A minibinder for a bacterial radical SAM protein

The surface our binder covers has two parts: a stretch of loop at the target's N-terminus, and a patch where other loops meet helices, mixing hydrophobic side chains with lysines and arginines. The target is a putative DNA modification/repair radical SAM protein, and the binder is 63 residues long. All structures and binding effects here are computer predictions, not measurements.

Target sequence: MLQTIIKRKDPFTKLKILSQSAKYDDICISYTKIKKIKNQKGIYYASLPYGRHIPLLKVLYTNLCINNCKYCYNRRNNDIRRSCFSPKELANLVIEFYQKGYIKGLFLSSGIYPSADHTMELMIKTAEILRKKFEFKGYIHLKILPGTSKELIKKAIILADRVSCNIELPTSQSLKKIAPDKDLNSLISTLETIYRIKTETEKPISTSTQLIIGATPDSDKTILKLTTKLYKNNLVNRVYYSAYIPINKDKDLPQINVPPFMREYRLYQADFLIRFYGFDVDELFQKNENLNLNLDPKTNWALSHPDFFPVEITKADYWELIRIPGIGPSLAKKIIKIRKKEVINEEVLRNIGINIKKIAPFITLKGRTFNLSRKDLVQLDLF

Starting binder: SRLEKVRKELEKEYPKDVVEKVIEMLKKGKRFERFESENGEIVEVFVLADKVFVPIMDKDEVF

Folding the sequences together gives this model.
């Protein structure tokens, strides 16, 4: 086979190549909040608690990869521009962007070449230069490459604010079909190792994983059962859902033109209900194993459980209140607090910020019902 | 020869000791190598498909 030498490139050319390769790799940053800053590519905004957003440099250390995952832009068989940083090159770029105010941190992932440990060592060295040589105080998220040794995972956890290891697909069958170099049990074992090290070091590091949505026929119920298991076992703080992007053609991949962004959105909504509203996965899926794309999962649940309603506002507990479409944790707490001090009427509910027309089909107030039909909530599905 | 074309391209950017090690690696059919050059730099050679990438790093950039 004829060999072609790849010429050495300046750091900004490497950045263009490796930020483009990172674009489709991980989605733990809201795309609805992506902003360009001074026309710099590779800068994305990450969502933080309490509605804050920070600009991160999102980049691969290298896009060379031994794996051939069918959905991946960077798979070994794709004919794309390939490049690799050195640790000093990348650290210097991060510091320059940080000092100029373009970014508040780094999100660093990579393809794997020649091995997970080899590549992970260089990613860790980049973070080490940042933290120790430059005393970098900005945010660092390091992706833990599948197959990384415990020793290197520990080094990464010490240097980072967040680590992740992406499971990608929710079943061994799906992984064998479109990501044959990856194993579900091995990926979960890596998350377990991260959890043990996090606990042993008492470091308040955040952890996450990601699942690709719509690259396989796996149902939303299957996806959310795995999500619930990961949260119940404390293996991650967050699961991210990434709509499949049809980059490659393959007989084992869906033939679609548009990524399933609405399905991704519905999974985030369901994930939130599971984490904060006490919903079980099974109750979200009565007759179907996929979420309703035309209706949020909370309203869909309410319409499928007419025997739970109406809810009497003057007596219902917190957990009953938050199941009413239009009432979240904040409003439920306000209702409970104010009804201890005052007689509740429509005006009181409006004053605390409740949309009476939205909740009216699901409530009584001192035994009194409202005239609005619950079917009005479904009427938008027709458009 | 095809390796002589590769050698001539490498000689444009890399010292002779590095070029000879890369060519030796390619003759053996290896896809990755890491070695130290005569001037103390760490050289890596990546082969993916028909492409050869040769990044150079300082010695203190590796463990």
């Amino acid at each position: 086979m004829l060999q072609t030498i790849i010429k050495r490139k300046d750091p900004f050319t490497k950045l263009k190549i490796l930020s483009q390769s990172a674009k489709y790799d991980d989605i733990c940053i809201s795309y609805t909040k992506i902003k360009k800053i001074k026309n710099q590519k590779g800068i994305y905004y990450a969502s933080l608690p309490y509605g804050r957003h920070i600009p991160l440099l999102k980049v691969l250390y290298t896009n060379l990869c031994i794996n051939n995952c069918k959905y991946c832009y960077n798979r070994r068989n794709n004919d794309i521009r390939r490049s690799c940083f050195s640790p000093k090159e990348l650290a210097n770029l991060v510091i320059e962007f940080y000092q100029k105010g373009y970014i508040k941190g780094l999100f660093l992932s990579s393809g794997i070449y020649p091995s997970a440990d080899h590549t992970m060592e260089l990613m860790i060295k980049t973070a080490e230069i940042l933290r120790k040589k430059f005393e970098f105080k900005g945010y660092i998220h390091l992706k833990i490459l599948p197959g990384t040794s415990k020793e290197l995972i520990k080094k990464a956890i010490i240097l980072a604010d967040r680590v992740s290891c992406n499971i990608e697909l929710p079943t061994s069958q799906s992984l064998k079909k479109i990501a044959p170099d990856k194993d579900l049990n091995s990926l979960i074992s890596t998350l377990e190792t991260i959890y043990r090290i996090k606990t042993e070091t008492e470091k308040p590091i955040s952890t996450s994983t990601q699942l690709i949505i719509g690259a396989t026929p796996d149902s939303d119920k299957t996806i959310l059962k795995l999500t619930t298991k990961l949260y119940k076992n404390n293996l991650v703080n967050r699961v991210y859902y990434s709509a499949y992007i049809p980059i490659n053609k393959d007989k084992d991949l869906p033939q679609i033109n548009v990524p399933p962004f609405m399905r991704e959105y519905r999974l985030y909504q369901a994930d939130f209900l599971i984490r904060f509203y006490g919903f079980d996965v099974d109750e979200l899926f009565q007759k179907n194993e996929n979420l309703n794309l035309n209706l949020d999962p909370k309203t869909n649940w309410a319409l499928s459980h007419p025997d739970f309603f109406p809810v009497e506002i003057t007596k219902a507990d917190y957990w009953e209140l938050i199941r009413i479409p239009g009432i979240g944790p904040s409003l439920a707490k306000k209702i409970i607090k104010i009804r201890k001090k005052e007689v509740i009427n429509e005006e009181v509910l409006r004053n605390i910020g409740i949309n009476i027309k939205k909740i009216a089909p699901f409530i009584t107030l001192k035994g009194r019902t409202f005239n609005l039909s619950r079917k009005d909530l479904v009427q938008l599905d027709l458009f | 020869s095809r390796l002589e074309k590769v050698r001539k391209e490498l000689e444009k950017e890399y010292p002779k000791d590095v070029v000879e090690k890369v060519i030796e690696m390619l003759k053996k059919g290896k896809r990755f190598e890491r070695f130290e050059s005569e001037n103390g730099e760490i050289v890596e050679v990546f082969v993916l498909a028909d492409k050869v990438f040769v990044p150079i790093m300082d010695k203190d950039e590796v463990f």

At the outset, the binder's first helix rests on target I5, and its third strand pairs with the backbone of target T4 and I6. Its first two strands cover target L64, Y113 and H118, while its acidic tail runs past target K88. Each variant is built on the running best and compared with it.

We begin with V47A, in the binder's second strand, and predicted affinity decreases. V47 hydrogen-bonds to target Y113 through its backbone, and alanine keeps that bond, but neighbouring binder L48 loses its packing against target R82. Valine favors strands more than alanine does, so it may help hold this segment in shape.

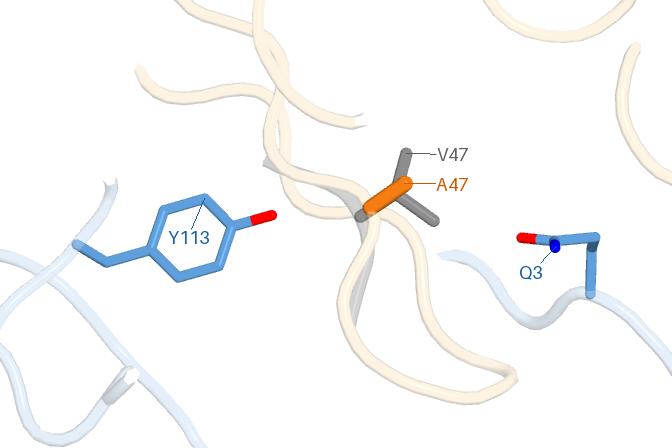
V47A near target Q3 and Y113, with the old side chain in gray, the new one in orange and target residues in blue. Throughout, dashed lines are the polar contacts of just the one model drawn; the discussion ignores those that don't recur across predictions.

With R34Q, in the first strand, predicted affinity decreases sharply. The arginine only grazes target H118 and L122, yet with glutamine the binder cannot be placed reliably. So light a contact does not explain the loss; the charge might matter within the binder itself.

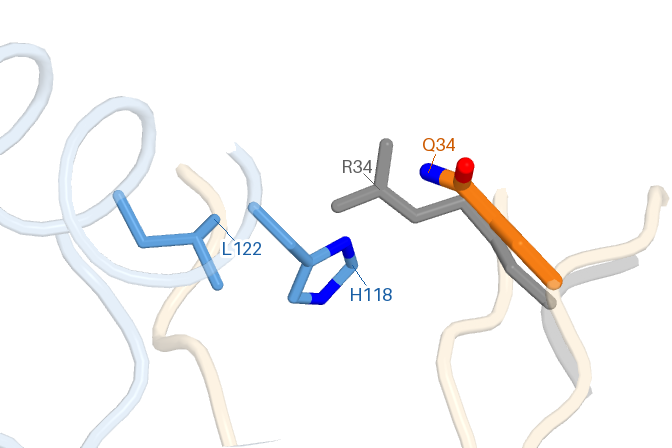
R34Q, overlaid on the earlier pose, beside target H118 and L122.

Combining R34Q with E44T also brings a large decrease in predicted affinity. Binder E44, in the second strand, hydrogen-bonds to target H118, which the shorter threonine might not reach. Again the binding position is uncertain, but R34Q does that alone, so we cannot judge the threonine.

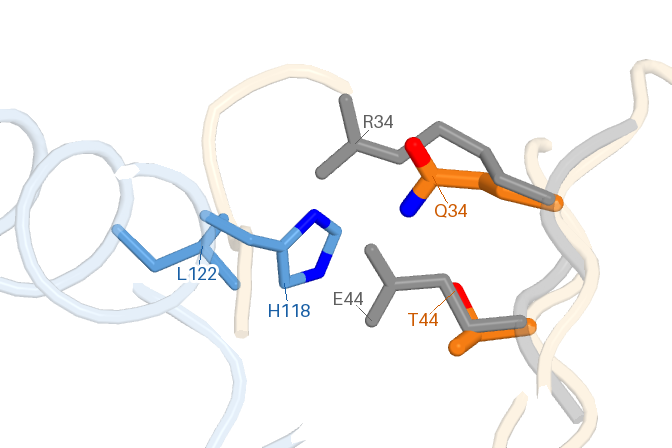
R34Q and E44T, overlaid on the earlier pose, with target H118 and L122.

Next is E61M, in the binder's tail, where predicted affinity decreases steeply. The glutamate hydrogen-bonds to target S86 and the backbone of K88, and lies against P87 and K88. A carboxylate suits the start of a helix, where backbone NH groups need partners. Methionine is a poor substitute for that job, which may be why no dependable complex emerges.

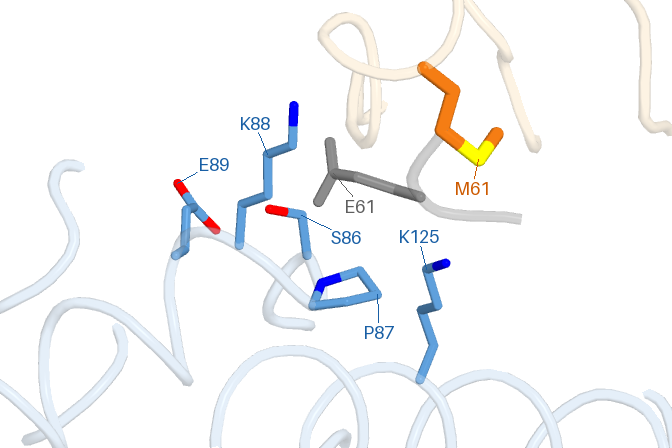
E61M, overlaid on the earlier pose, near target S86, P87 and K88.

F46M and D58E come together, and predicted affinity increases greatly. In the second strand, methionine packs against target L64 and Y113, as phenylalanine did. In the tail, glutamate keeps the aspartate's salt bridge to target K88 and now also rests against that lysine. The flexible methionine may fit better, or the longer acid may reach more comfortably; we cannot divide the credit. Both swaps enter the running best.

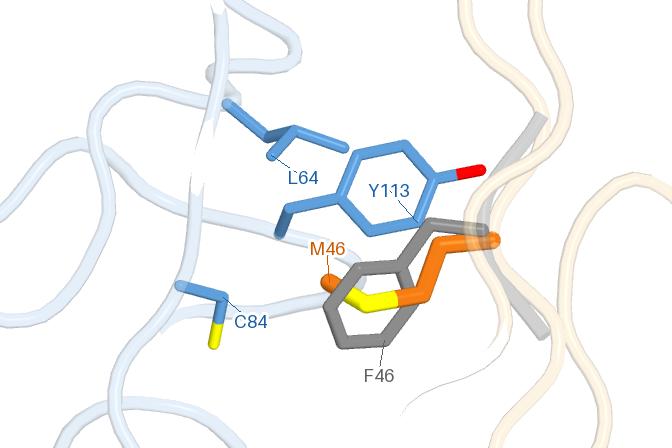
F46M with target L64, C84 and Y113.

For Y14K, in the loop after the first helix, predicted affinity decreases by a wide margin. The tyrosine lies against target R8, and the lysine variant has no clear placement. Aromatic rings pair well with arginine, whereas lysine would bring like charges together, a plausible cause.

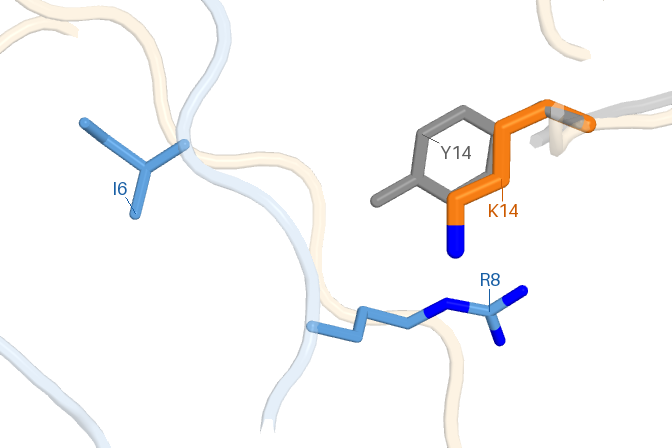
Y14K, overlaid on the earlier pose, next to target I6 and R8.

The pair E44Y and E58Y gives a large decrease in predicted affinity. These binder glutamates supply the hydrogen bond to target H118 and a salt bridge to target K88. Tyrosines add bulk and remove charge, and the model no longer docks the binder convincingly. Either swap, or both, could be responsible.

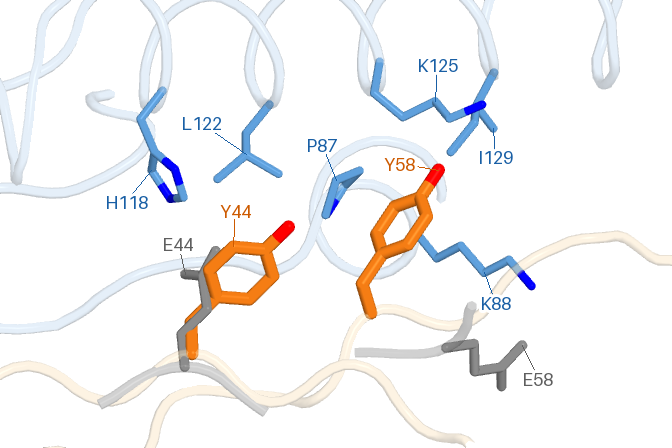
E44Y and E58Y, overlaid on the earlier pose, with target residues including K88 and H118.

Now take L10F with V47L: predicted affinity decreases. In the first helix, phenylalanine still meets target I5, and the backbone at binder position 47 still bonds to target Y113. However, binder V6 and V52 lose contact with I5, and binder M57 with target L122. The ring may crowd its neighbours, or leucine may support the strand less well than valine.

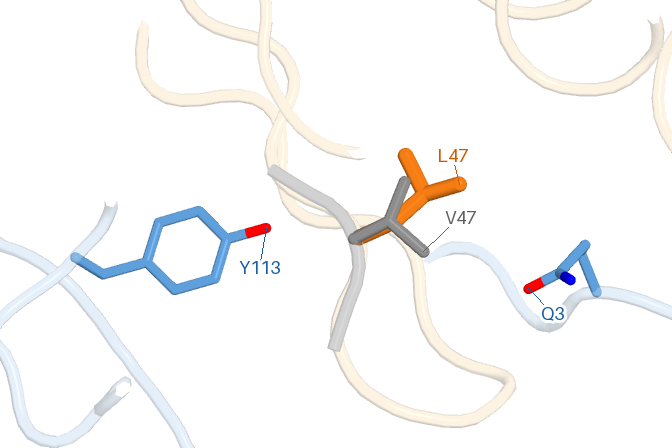
V47L near target Q3 and Y113.

With F53Y, in the third strand, predicted affinity increases. Both rings pack against target I6, L64 and R82. Elsewhere, binder E13 gains a hydrogen bond to the backbone of target R8 and binder Y14 gains one to R8, while binder D60 loses its backbone bond to target K125. The added hydroxyl has no evident bonding partner, so the benefit may come from a subtle reseating of the binder. Y53 joins M46 and E58 in the running best.

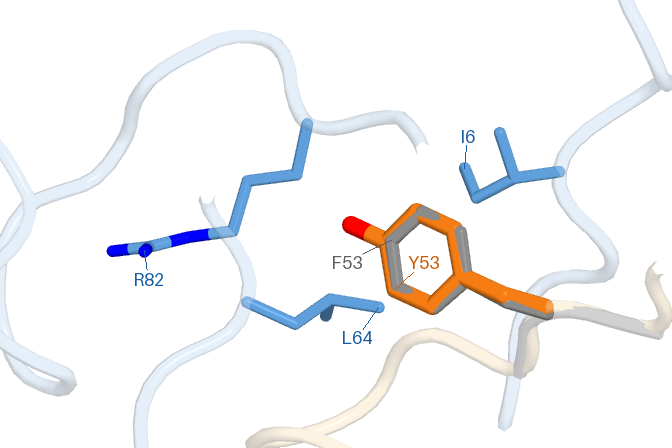
F53Y against target I6, L64 and R82.

A49N, in the turn between the second and third strands, leaves predicted affinity essentially unchanged. Alanine has no lasting contact with the target, while asparagine hydrogen-bonds to the backbone of target R76, and the bond from binder D60 to target K125 returns. New hydrogen bonds may only repay the cost of displacing water. We keep the alanine.

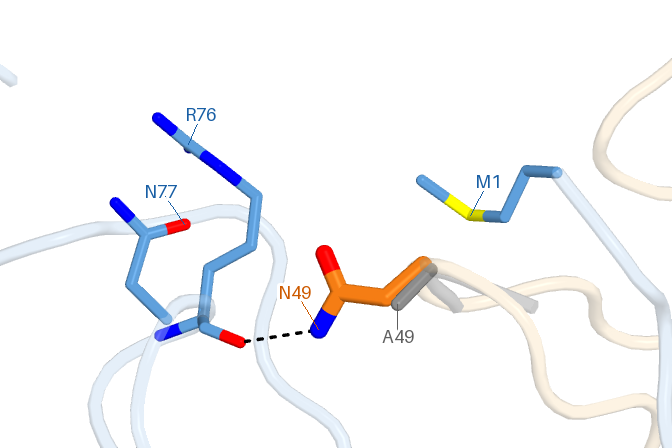
A49N near target M1, R76 and N77.

When M46W accompanies E61L, predicted affinity decreases substantially. Tryptophan keeps the methionine's contacts with target L64, C84 and Y113 and extends to T62 and L122. Leucine touches target P87 and K125 but gives up the glutamate's hydrogen bonds to S86 and K88. Further away, binder E13 loses its salt bridge to target R8, and binder Y14 its hydrogen bond. The earlier E61M result makes leucine a likely contributor, though tryptophan's bulk could also hurt.

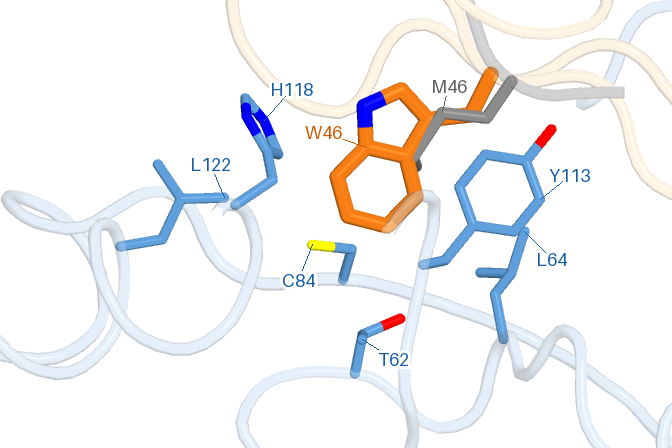
M46W among target T62, L64, C84, Y113 and L122.

Turning to the second helix, L26R produces a large decrease in predicted affinity. Leucine packs against target Q3, whereas arginine finds no stable partner. The binder shifts, losing contacts from its E9 to target I5 and from its E13 and Y14 to target R8. A long, charged side chain seems to unsettle the packing along the target's N-terminus.

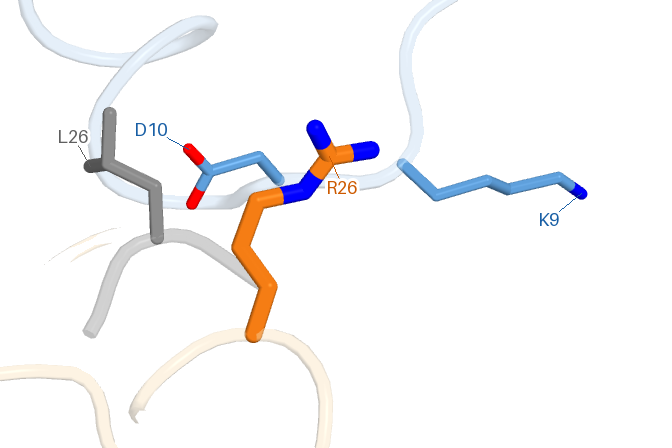
L26R, with the old binder overlaid on the new pose, near target K9 and D10.

For L48I with V54Y, predicted affinity decreases heavily. Binder L48, in the second strand, sits against target L64 and R82, while V54, just past the third strand, only brushes target R8. The variant yields no trustworthy arrangement. Isoleucine branches closer to the backbone and tyrosine needs much more room than valine, so either could spoil the fit.

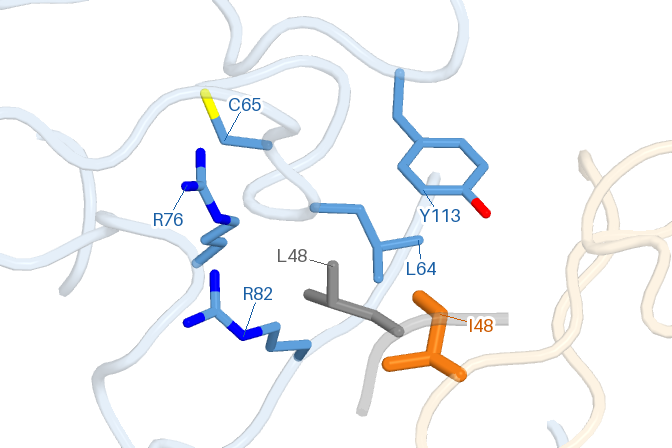
L48I, overlaid on the earlier pose, with target residues including L64, R82 and Y113.

L48V paired with F63N likewise decreases predicted affinity markedly. Valine shortens the side chain facing target L64 and R82. Asparagine replaces the binder's terminal ring, which lies along target E121, I124, K125 and E128. The binder's position becomes uncertain, possibly through lost hydrophobic packing, though neither swap is tested alone.

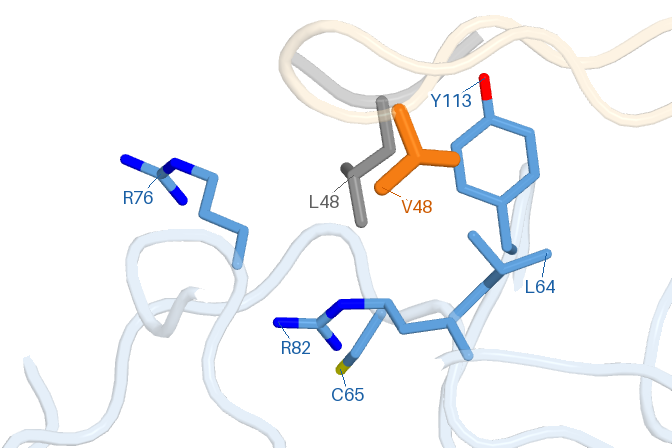
L48V, overlaid on the earlier pose, with target residues including L64, R82 and Y113.

With R34L, we see a large decrease in predicted affinity. As with glutamine, no reliable complex forms, despite the arginine's marginal contact with target H118 and L122. Polar and hydrophobic replacements both do badly, suggesting that arginine's charge or length plays a role the interface contacts do not reveal.

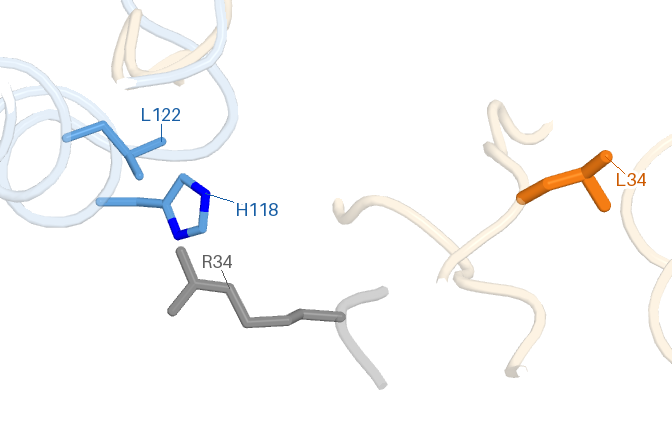
R34L, overlaid on the earlier pose, beside target H118 and L122.

The best design overall carries F46M, F53Y and D58E. Its predicted affinity is far higher than that of the starting binder, and its interface is modelled with confidence.

Final binder: SRLEKVRKELEKEYPKDVVEKVIEMLKKGKRFERFESENGEIVEVMVLADKVYVPIMEKDEVF

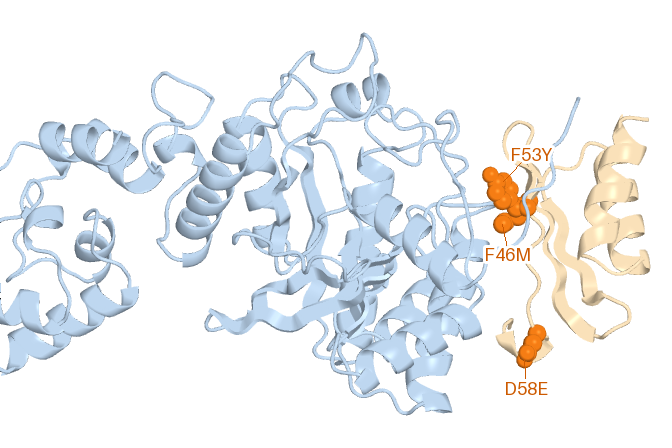
The final complex, with the target pale blue, the binder pale orange and side chains that differ from the start as orange spheres.

So what does this target want? Along its N-terminus, the predictions favor backbone pairing from binder D50 and V52, aliphatic packing from L10 and L26, and the aromatic Y14 with the acidic E13 at target R8. Over target L64, R82 and Y113, they favor methionine at binder position 46, leucine at 48 and tyrosine at 53, with valine at 47 in the strand. Binder E44 meets target H118, the acids E58, D60 and E61 gather around target K88, and F63 lies along the helix bearing I124. The preferences at positions 10, 44, 46, 48, 58 and 63 are less certain, because those swaps come only in pairs.

The predictions argue against positive charge at binder positions 14 and 26, hydrophobic replacements for E61, and giving up R34, however slight its contact looks. They favor modest swaps that preserve the existing chemistry, although even those can cost, and an extra contact is no guarantee of higher predicted affinity.